A tryptophan in a loop, next to a proline and just ahead of a short helical stretch bearing a tyrosine, marked the binding site on this target, a pyridoxamine 5'-phosphate oxidase N-terminal domain-containing protein from the Asgard group of archaea. The binder was a helical minibinder of 91 residues. All structures and binding effects described here came from computation, and none was measured.

Target sequence: MKCMKIEDVIDYFKTQPLMYLATIDGDKPKVRPMTLIYHKDTCWFVSIAGRKKIKELEANSFVEFAINPQDREDMSTIRGTGKTILIDDAEIRQDLANAIPWFDGYWESAEDPRFYLYKIDLEKISVQIPVKRDIHIFDLKTGDTEIKSE

Starting binder sequence: SELEEVRKMVFKGLIGLLRKLERGEVSSEEGQKIFFNYVIQLFDLEDEDVLRFAAQLMRVYVEYKPSGDAKALVRDILERFYPEEYERYRQ

Backbone model:
Amino acid sequence: MKCMKIEDVIDYFKTQPLMYLATIDGDKPKVRPMTLIYHKDTCWFVSIAGRKKIKELEANSFVEFAINPQDREDMSTIRGTGKTILIDDAEIRQDLANAIPWFDGYWESAEDPRFYLYKIDLEKISVQIPVKRDIHIFDLKTGDTEIKSE
Amino acid sequence: SELEEVRKMVFKGLIGLLRKLERGEVSSEEGQKIFFNYVIQLFDLEDEDVLRFAAQLMRVYVEYKPSGDAKALVRDILERFYPEEYERYRQ
């Protein structure tokens, strides 16, 4: 059985899994289901204009997400923490519009002003390893990995 | 109302998805995933009627999950929740 590496978690992100994304609304937490989009070594998510999370993220860019891989036995609860960046670069917006299979159900084009694209600048990822009863913590700013026993 | 605006947006998205499925541009497995992603975004809203509608769509999704038949899923939703609009589209 091979040791869990960050690449194993990233490979799971490539499936565009359901995540529960937490944001801050003043002093209150807010959470909703979202699709995690992994593209070109980066995690992203999208929103249509008018959603409450847009104002929340404008005021406070810190996020946490949780993913529960229900189709895996080698990993469970994945948590990611970081900061969001609203993307207005036309080339990046077009690239993501092309990469999202359900894009045209919501937006007419990458120039659509109702299309909100966020990059997640990840700082840490943790993953629960059920068989070993370990938590692997990957610090993406330092490159360090910490393993804690449950 | 927020529900009526959501219903119009969902109808447009489902028609687009159905066309892709009918033309073979997406597989049935891809179509089910596109549908799931499209509906899950509705749970970001707080309007009770929208959430009830989204739950109804998700219940039909679960019914079709064993067969994996995305065309049947989308057609059933259109017939069930959009009978007049879908009939006009088919003209």

In the starting model, the binder's second helix lay across the site. Its I34 rested on target P101 and W102, N37 hydrogen-bonded to target T35, and Y38 met target G105 and Y106. Further along, I40 and F43 covered target P33, and D44 formed salt bridges with target R32, R51 and K53. From the first helix, K12 and K20 paired with target E108 and D104, respectively. Each design was made from the best one so far, called the reference, and compared with it. All substitutions were in the binder.

Swapped into the starting binder, K20R did not appreciably alter predicted binding. The lysine's salt bridge with target D104 gave way to a hydrogen bond from arginine to the backbone of target P101. Both side chains are long, positively charged hydrogen-bond donors, which may explain why one could stand in for the other. The reference kept its lysine.

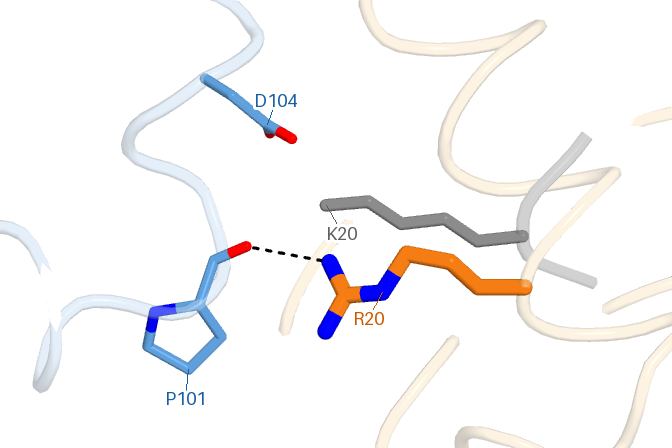
K20R near target P101 and D104, with the old side chain in gray, the new one in orange and target residues in blue. Throughout, dashed lines are the polar contacts of just the one model drawn; some don't hold up in repeat predictions, and the text doesn't count them.

Variant L73M behaved in the prediction as a binder equivalent to the reference. Position 73 lay in the fourth helix, where neither leucine nor methionine made lasting contact with the target. An exchange of similar hydrophobic residues away from the interface presumably had little to act on, and it was not kept.

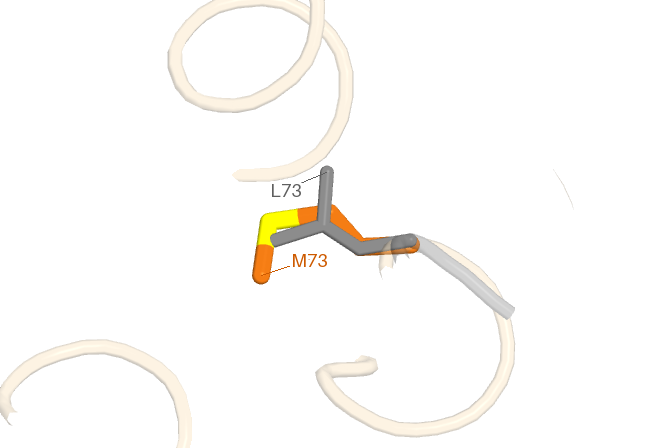
L73M, with no target residue near enough to be drawn.

Predicted affinity after K20M stood far below that of the reference. The salt bridge to target D104 disappeared, and the methionine only grazed target P101. Methionine has much of lysine's reach but no charged tip, so length alone seemed insufficient at this position. The substitution was rejected.

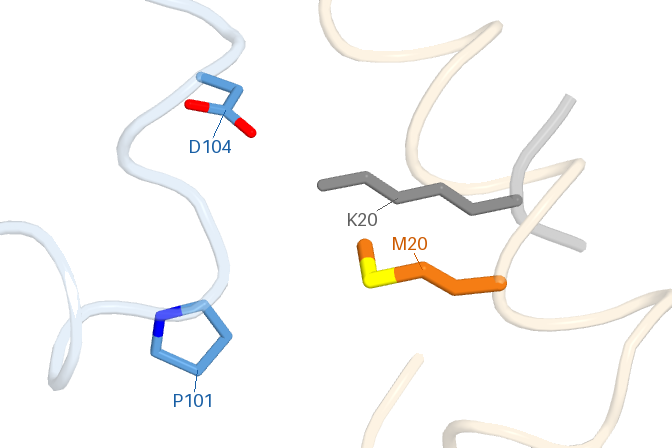
K20M beside target P101 and D104.

Computed binding after K20M/I34L/E46R deteriorated sharply, and the design was dropped. In the reference, K20 paired with target D104, I34 lay against target P101 and W102, and the loop residue E46 formed a salt bridge with target K52. The variant could not be placed reliably on the target, so its contacts were unknown. K20M had caused a large loss by itself, which left the effects of the other two substitutions unresolved.

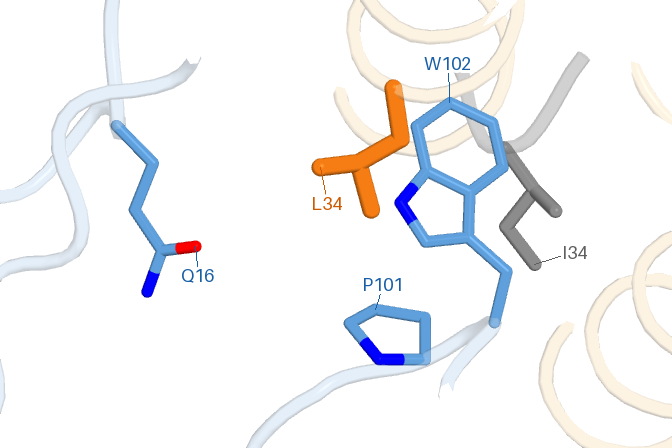
I34L, one of this design's substitutions, with target Q16, P101 and W102.

Against the target, the Y38F variant was predicted to perform on par with the reference. Removing the hydroxyl cost the hydrogen bond to the backbone of target G105, but the ring still lay against target G105 and Y106, and the backbone hydrogen bond to Y106 survived. Binder Q41 also gained a hydrogen bond to target T35. The hydroxyl thus appeared dispensable, though the reference stayed unchanged.

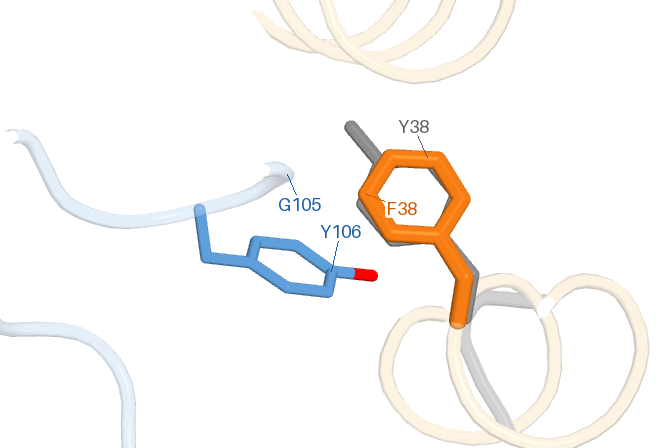
Y38F next to target G105 and Y106.

The K20A form of the binder was expected to grip the target far less tightly. Alanine has neither the reach nor the charge to pair with target D104, and the model did not settle on a dependable binding arrangement. Together with the arginine and methionine results, this suggested that position 20 needed a long, basic side chain. Lysine stayed.

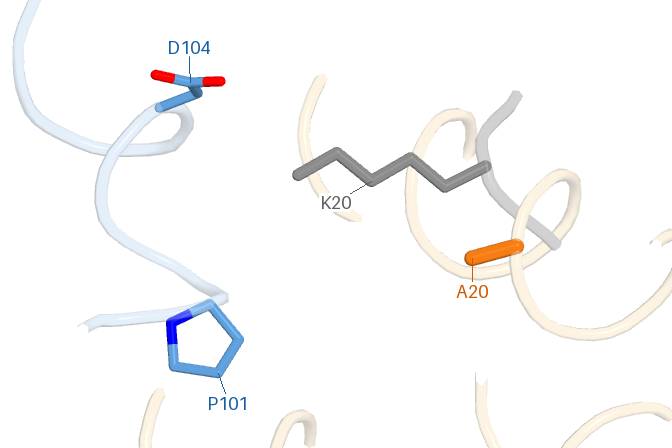
K20A with target P101 and D104.

Introduced on its own, E46R boosted predicted binding. The glutamate had lain against target K52 and formed a salt bridge with it, whereas the arginine merely brushed target K30. Elsewhere, binder K20 gained a hydrogen bond to the backbone of target P101, and binder Y38 lost its backbone hydrogen bond to target Y106. These contacts did not readily explain the gain, since a favorable-looking charge pair had been given up. The E46R design became the reference.

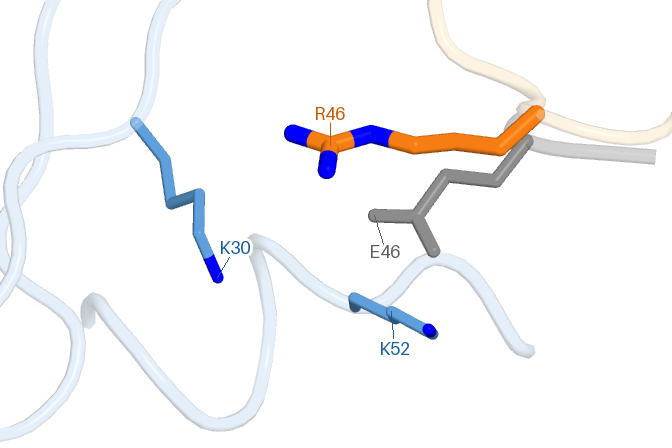
E46R with target K30 and K52.

Variant Q41M behaved as a weaker binder in the prediction. At this position in the second helix, methionine kept the backbone hydrogen bond to target R51 and added packing against target I48, Y106 and W107. Binder Y38 also recovered its backbone hydrogen bond to target Y106. The extra contacts offered no explanation for the decline, and glutamine was retained.

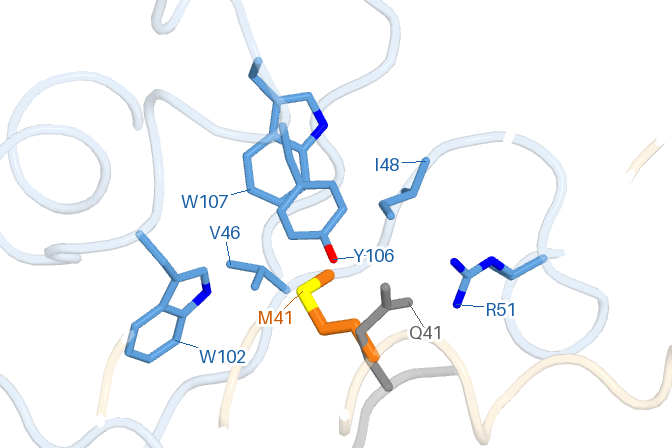
Q41M among target V46, I48, R51, W102, Y106 and W107.

Modelled affinity after N37D stood above that of the reference. Aspartate preserved the asparagine's hydrogen bond to target T35 and its contact with target W102, and it also packed against T35. Nearby, binder Y38 regained hydrogen bonds with target G105 and Y106, and binder Q41 formed one with target T35. Some contacts lapsed, including binder M9 with target I48, binder K20 with target P101 and binder Y38 with target W102. A carboxylate is a strong acceptor for a threonine hydroxyl and may have seated the helix better. N37D was carried forward alongside E46R.

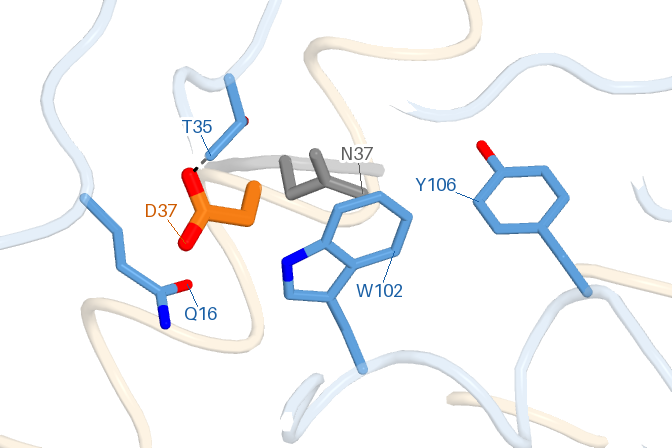
N37D with target Q16, T35, W102 and Y106.

Predicted binding after K20I/F43I/L45Y deteriorated greatly. Isoleucine at position 20 lost the salt bridge to target D104 and found no stable replacement. I43 still covered target P33, and Y45, in the loop after the second helix, touched target I48 as well as R51. Binder E2 gained a salt bridge to target R51, but binder Q41 lost its backbone hydrogen bond to that residue. The result fitted the earlier losses with nonpolar residues at position 20, although the substitutions could not be separated. None was kept.

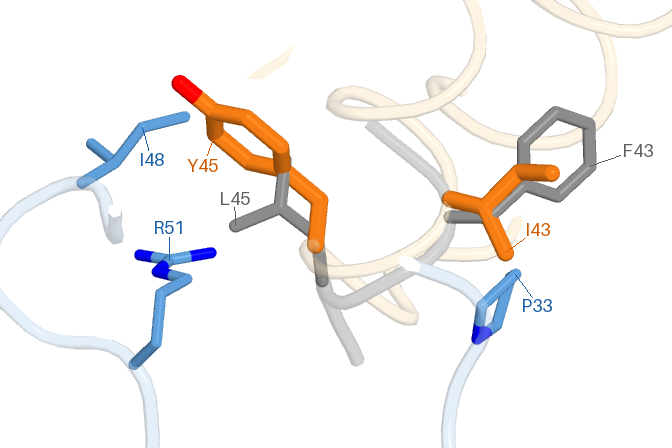
L45Y and F43I with target P33, I48 and R51.

The V10I/K12R/Y38L variant was predicted to perform better against the target than the reference. Neither V10 nor K12 of the first helix held a steady contact in that reference. Now I10 lightly touched target Y106, and R12 hydrogen-bonded to the backbone of target G105. L38 lost the tyrosine's bond to G105 but packed against target W102 and Y106, keeping the backbone hydrogen bond to Y106. Binder K20 switched from target D104 to the backbone of target P101.

Arginine may have taken over the polar role of the tyrosine while leucine fitted against the aromatic rings, but no substitution could be credited individually. All three entered the reference.

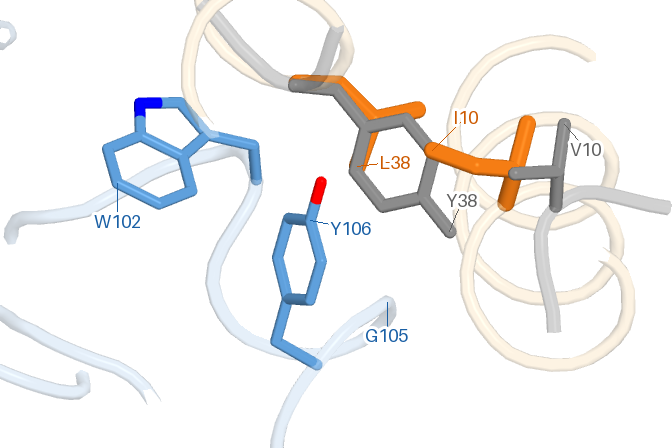
Y38L and V10I with target W102, G105 and Y106.

The Q41M form of this updated reference was expected to grip the target about as tightly as the reference itself. Glutamine had hydrogen-bonded to target T35 and lain against target W102 and Y106. Methionine gave up that bond, extended the packing to target V46, I48 and W107, and kept the backbone hydrogen bond to target R51. The same substitution had been unfavorable earlier, so its effect apparently depended on the surrounding binder residues. In neither setting did broader packing bring a gain, and it was again left out.

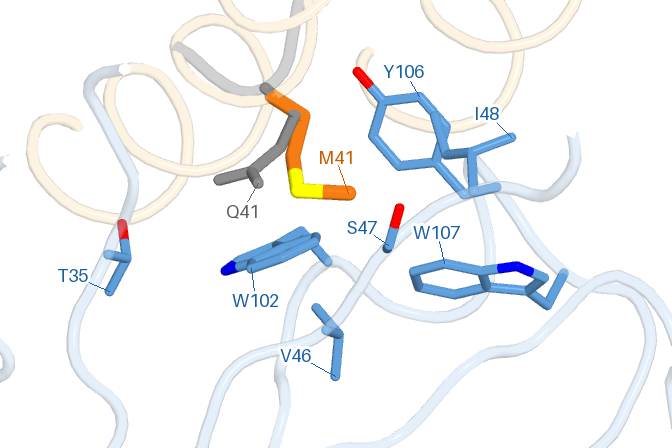
Q41M with target T35, V46, S47, I48, W102, Y106 and W107.

Swapped into the reference, L45V left predicted binding essentially unchanged. Valine lay against target R51 as leucine had, although binder D44 lost its packing contact with that arginine. A smaller aliphatic side chain seemed adequate in this loop. The reference kept leucine.

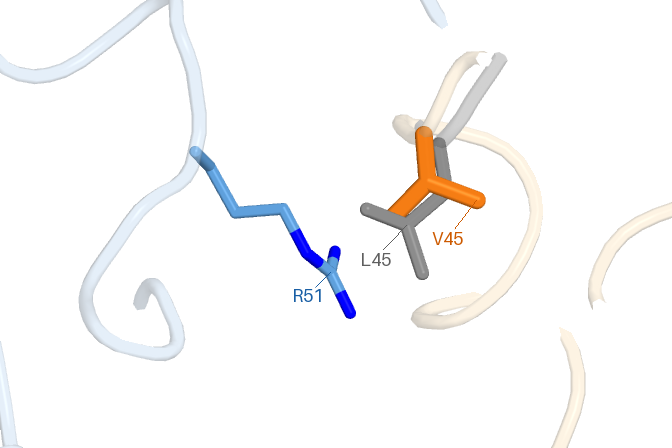
L45V beside target R51.

Variant R12Q/L42Q/D44A behaved as a severely compromised binder in the prediction. Q12 lost the hydrogen bond to the backbone of target G105 and scarcely reached that residue. Q42, in the second helix, traded leucine's packing on target Y106 for hydrogen bonds to target R51 and Y106. A44 still touched target R32, but the salt bridges to target R32, R51 and K53 were gone. Leaving that basic cluster without its acidic partner was a plausible cause, though D44A was never tested alone. The design was discarded.

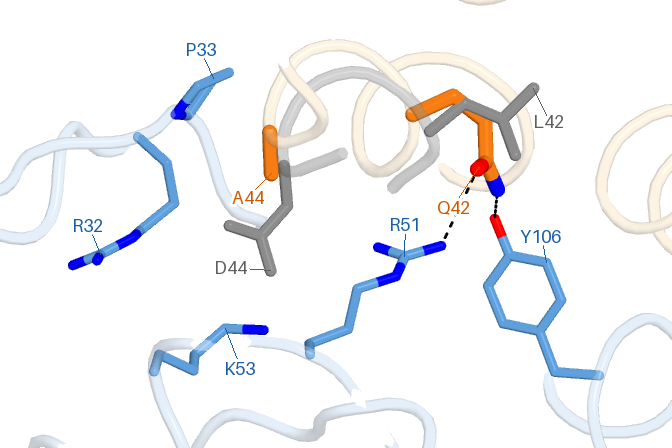
D44A and L42Q with target R32, P33, R51, K53 and Y106.

Computed affinity after Q41E stood level with that of the reference. Glutamate lost the hydrogen bond to target T35 but kept the packing on target W102 and Y106 and the backbone hydrogen bond to target R51. Binder I40 gained contact with target M34. As with methionine in the same background, the bond to T35 seemed expendable at this position. The substitution was not adopted.

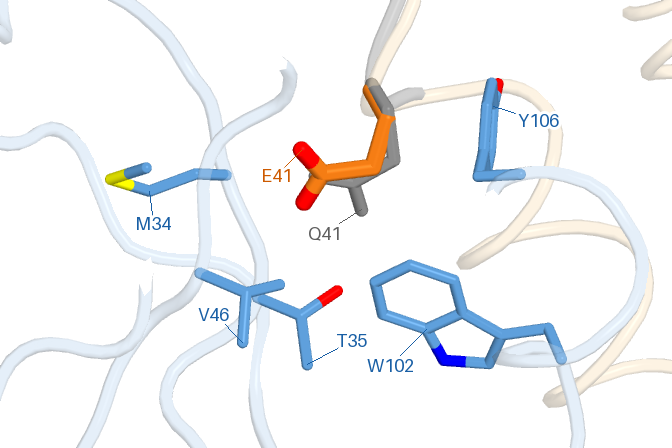
Q41E with target M34, T35, V46, W102 and Y106.

Predicted binding after D37Q deteriorated. The longer, neutral glutamine still packed against target T35 and W102, but it lost the hydrogen bond to T35 and bonded instead to target W102 and the backbone of target Q16. Binder K33 shifted from target Q16 to the backbone of target T15. Asparagine and aspartate had both bonded to T35, which suggested that a short side chain suited the geometry here. Aspartate remained.

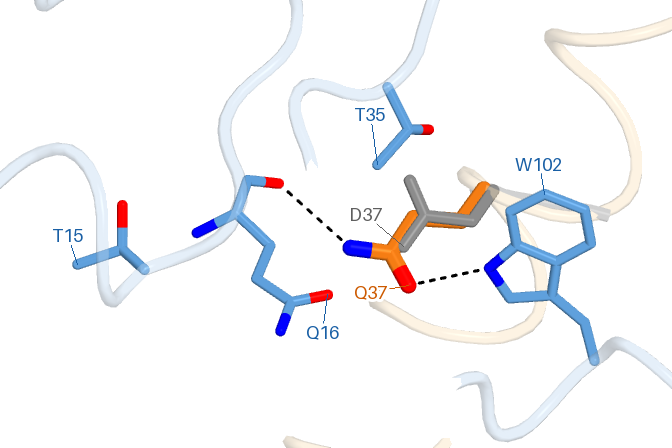
D37Q with target T15, Q16, T35 and W102.

Against the target, the M9T variant was predicted to perform on par with the reference. Threonine maintained the methionine's contact with target Y106 from the first helix, so a long hydrophobic side chain did not appear necessary there. The reference was unchanged.

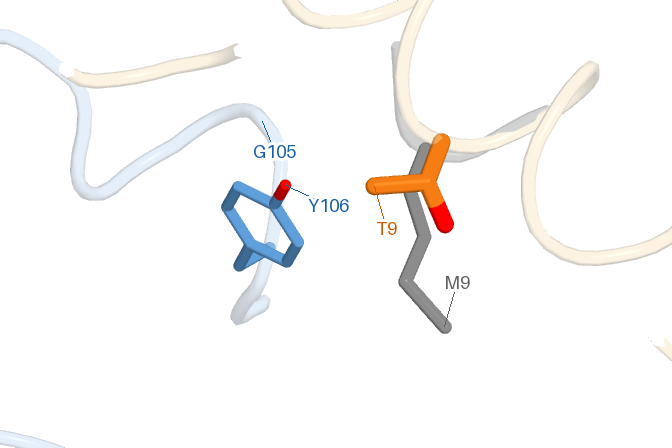
M9T near target G105 and Y106.

The best design overall combined V10I/K12R/N37D/Y38L/E46R. It was predicted to bind far better than the starting binder, and its interface was modelled with confidence.

Final binder sequence: SELEEVRKMIFRGLIGLLRKLERGEVSSEEGQKIFFDLVIQLFDLRDEDVLRFAAQLMRVYVEYKPSGDAKALVRDILERFYPEEYERYRQ

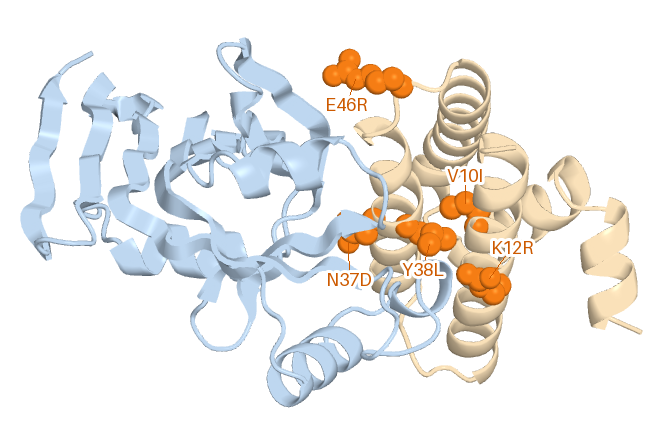
The whole final complex, with the target in pale blue, the binder in pale orange and side chains that differ from the start as orange spheres.

Taken together, the predictions favored a second helix that laid hydrophobic side chains along the site: I34, L38 and L42 over target P101, W102 and Y106, and F36, I40 and F43 over target L18 and P33. Among them, a short hydrogen-bond acceptor at binder position 37 suited target T35, with aspartate the best of those tried. Position 20 called for lysine or arginine within reach of target D104 or the P101 backbone. Arginine was preferred to glutamate at position 46, for reasons the contacts left unclear. The evidence for binder R12 at the target G105 backbone, and for binder D44 facing target R32, R51 and K53, came only from combined substitutions.

Binder positions 9, 45 and 73 tolerated the alternatives tried singly, and extra hydrophobic contact at 41 brought no predicted benefit. The changes the predictions most clearly disfavored were a nonpolar residue at 20, the longer glutamine at 37, and the joint loss of R12, L42 and D44.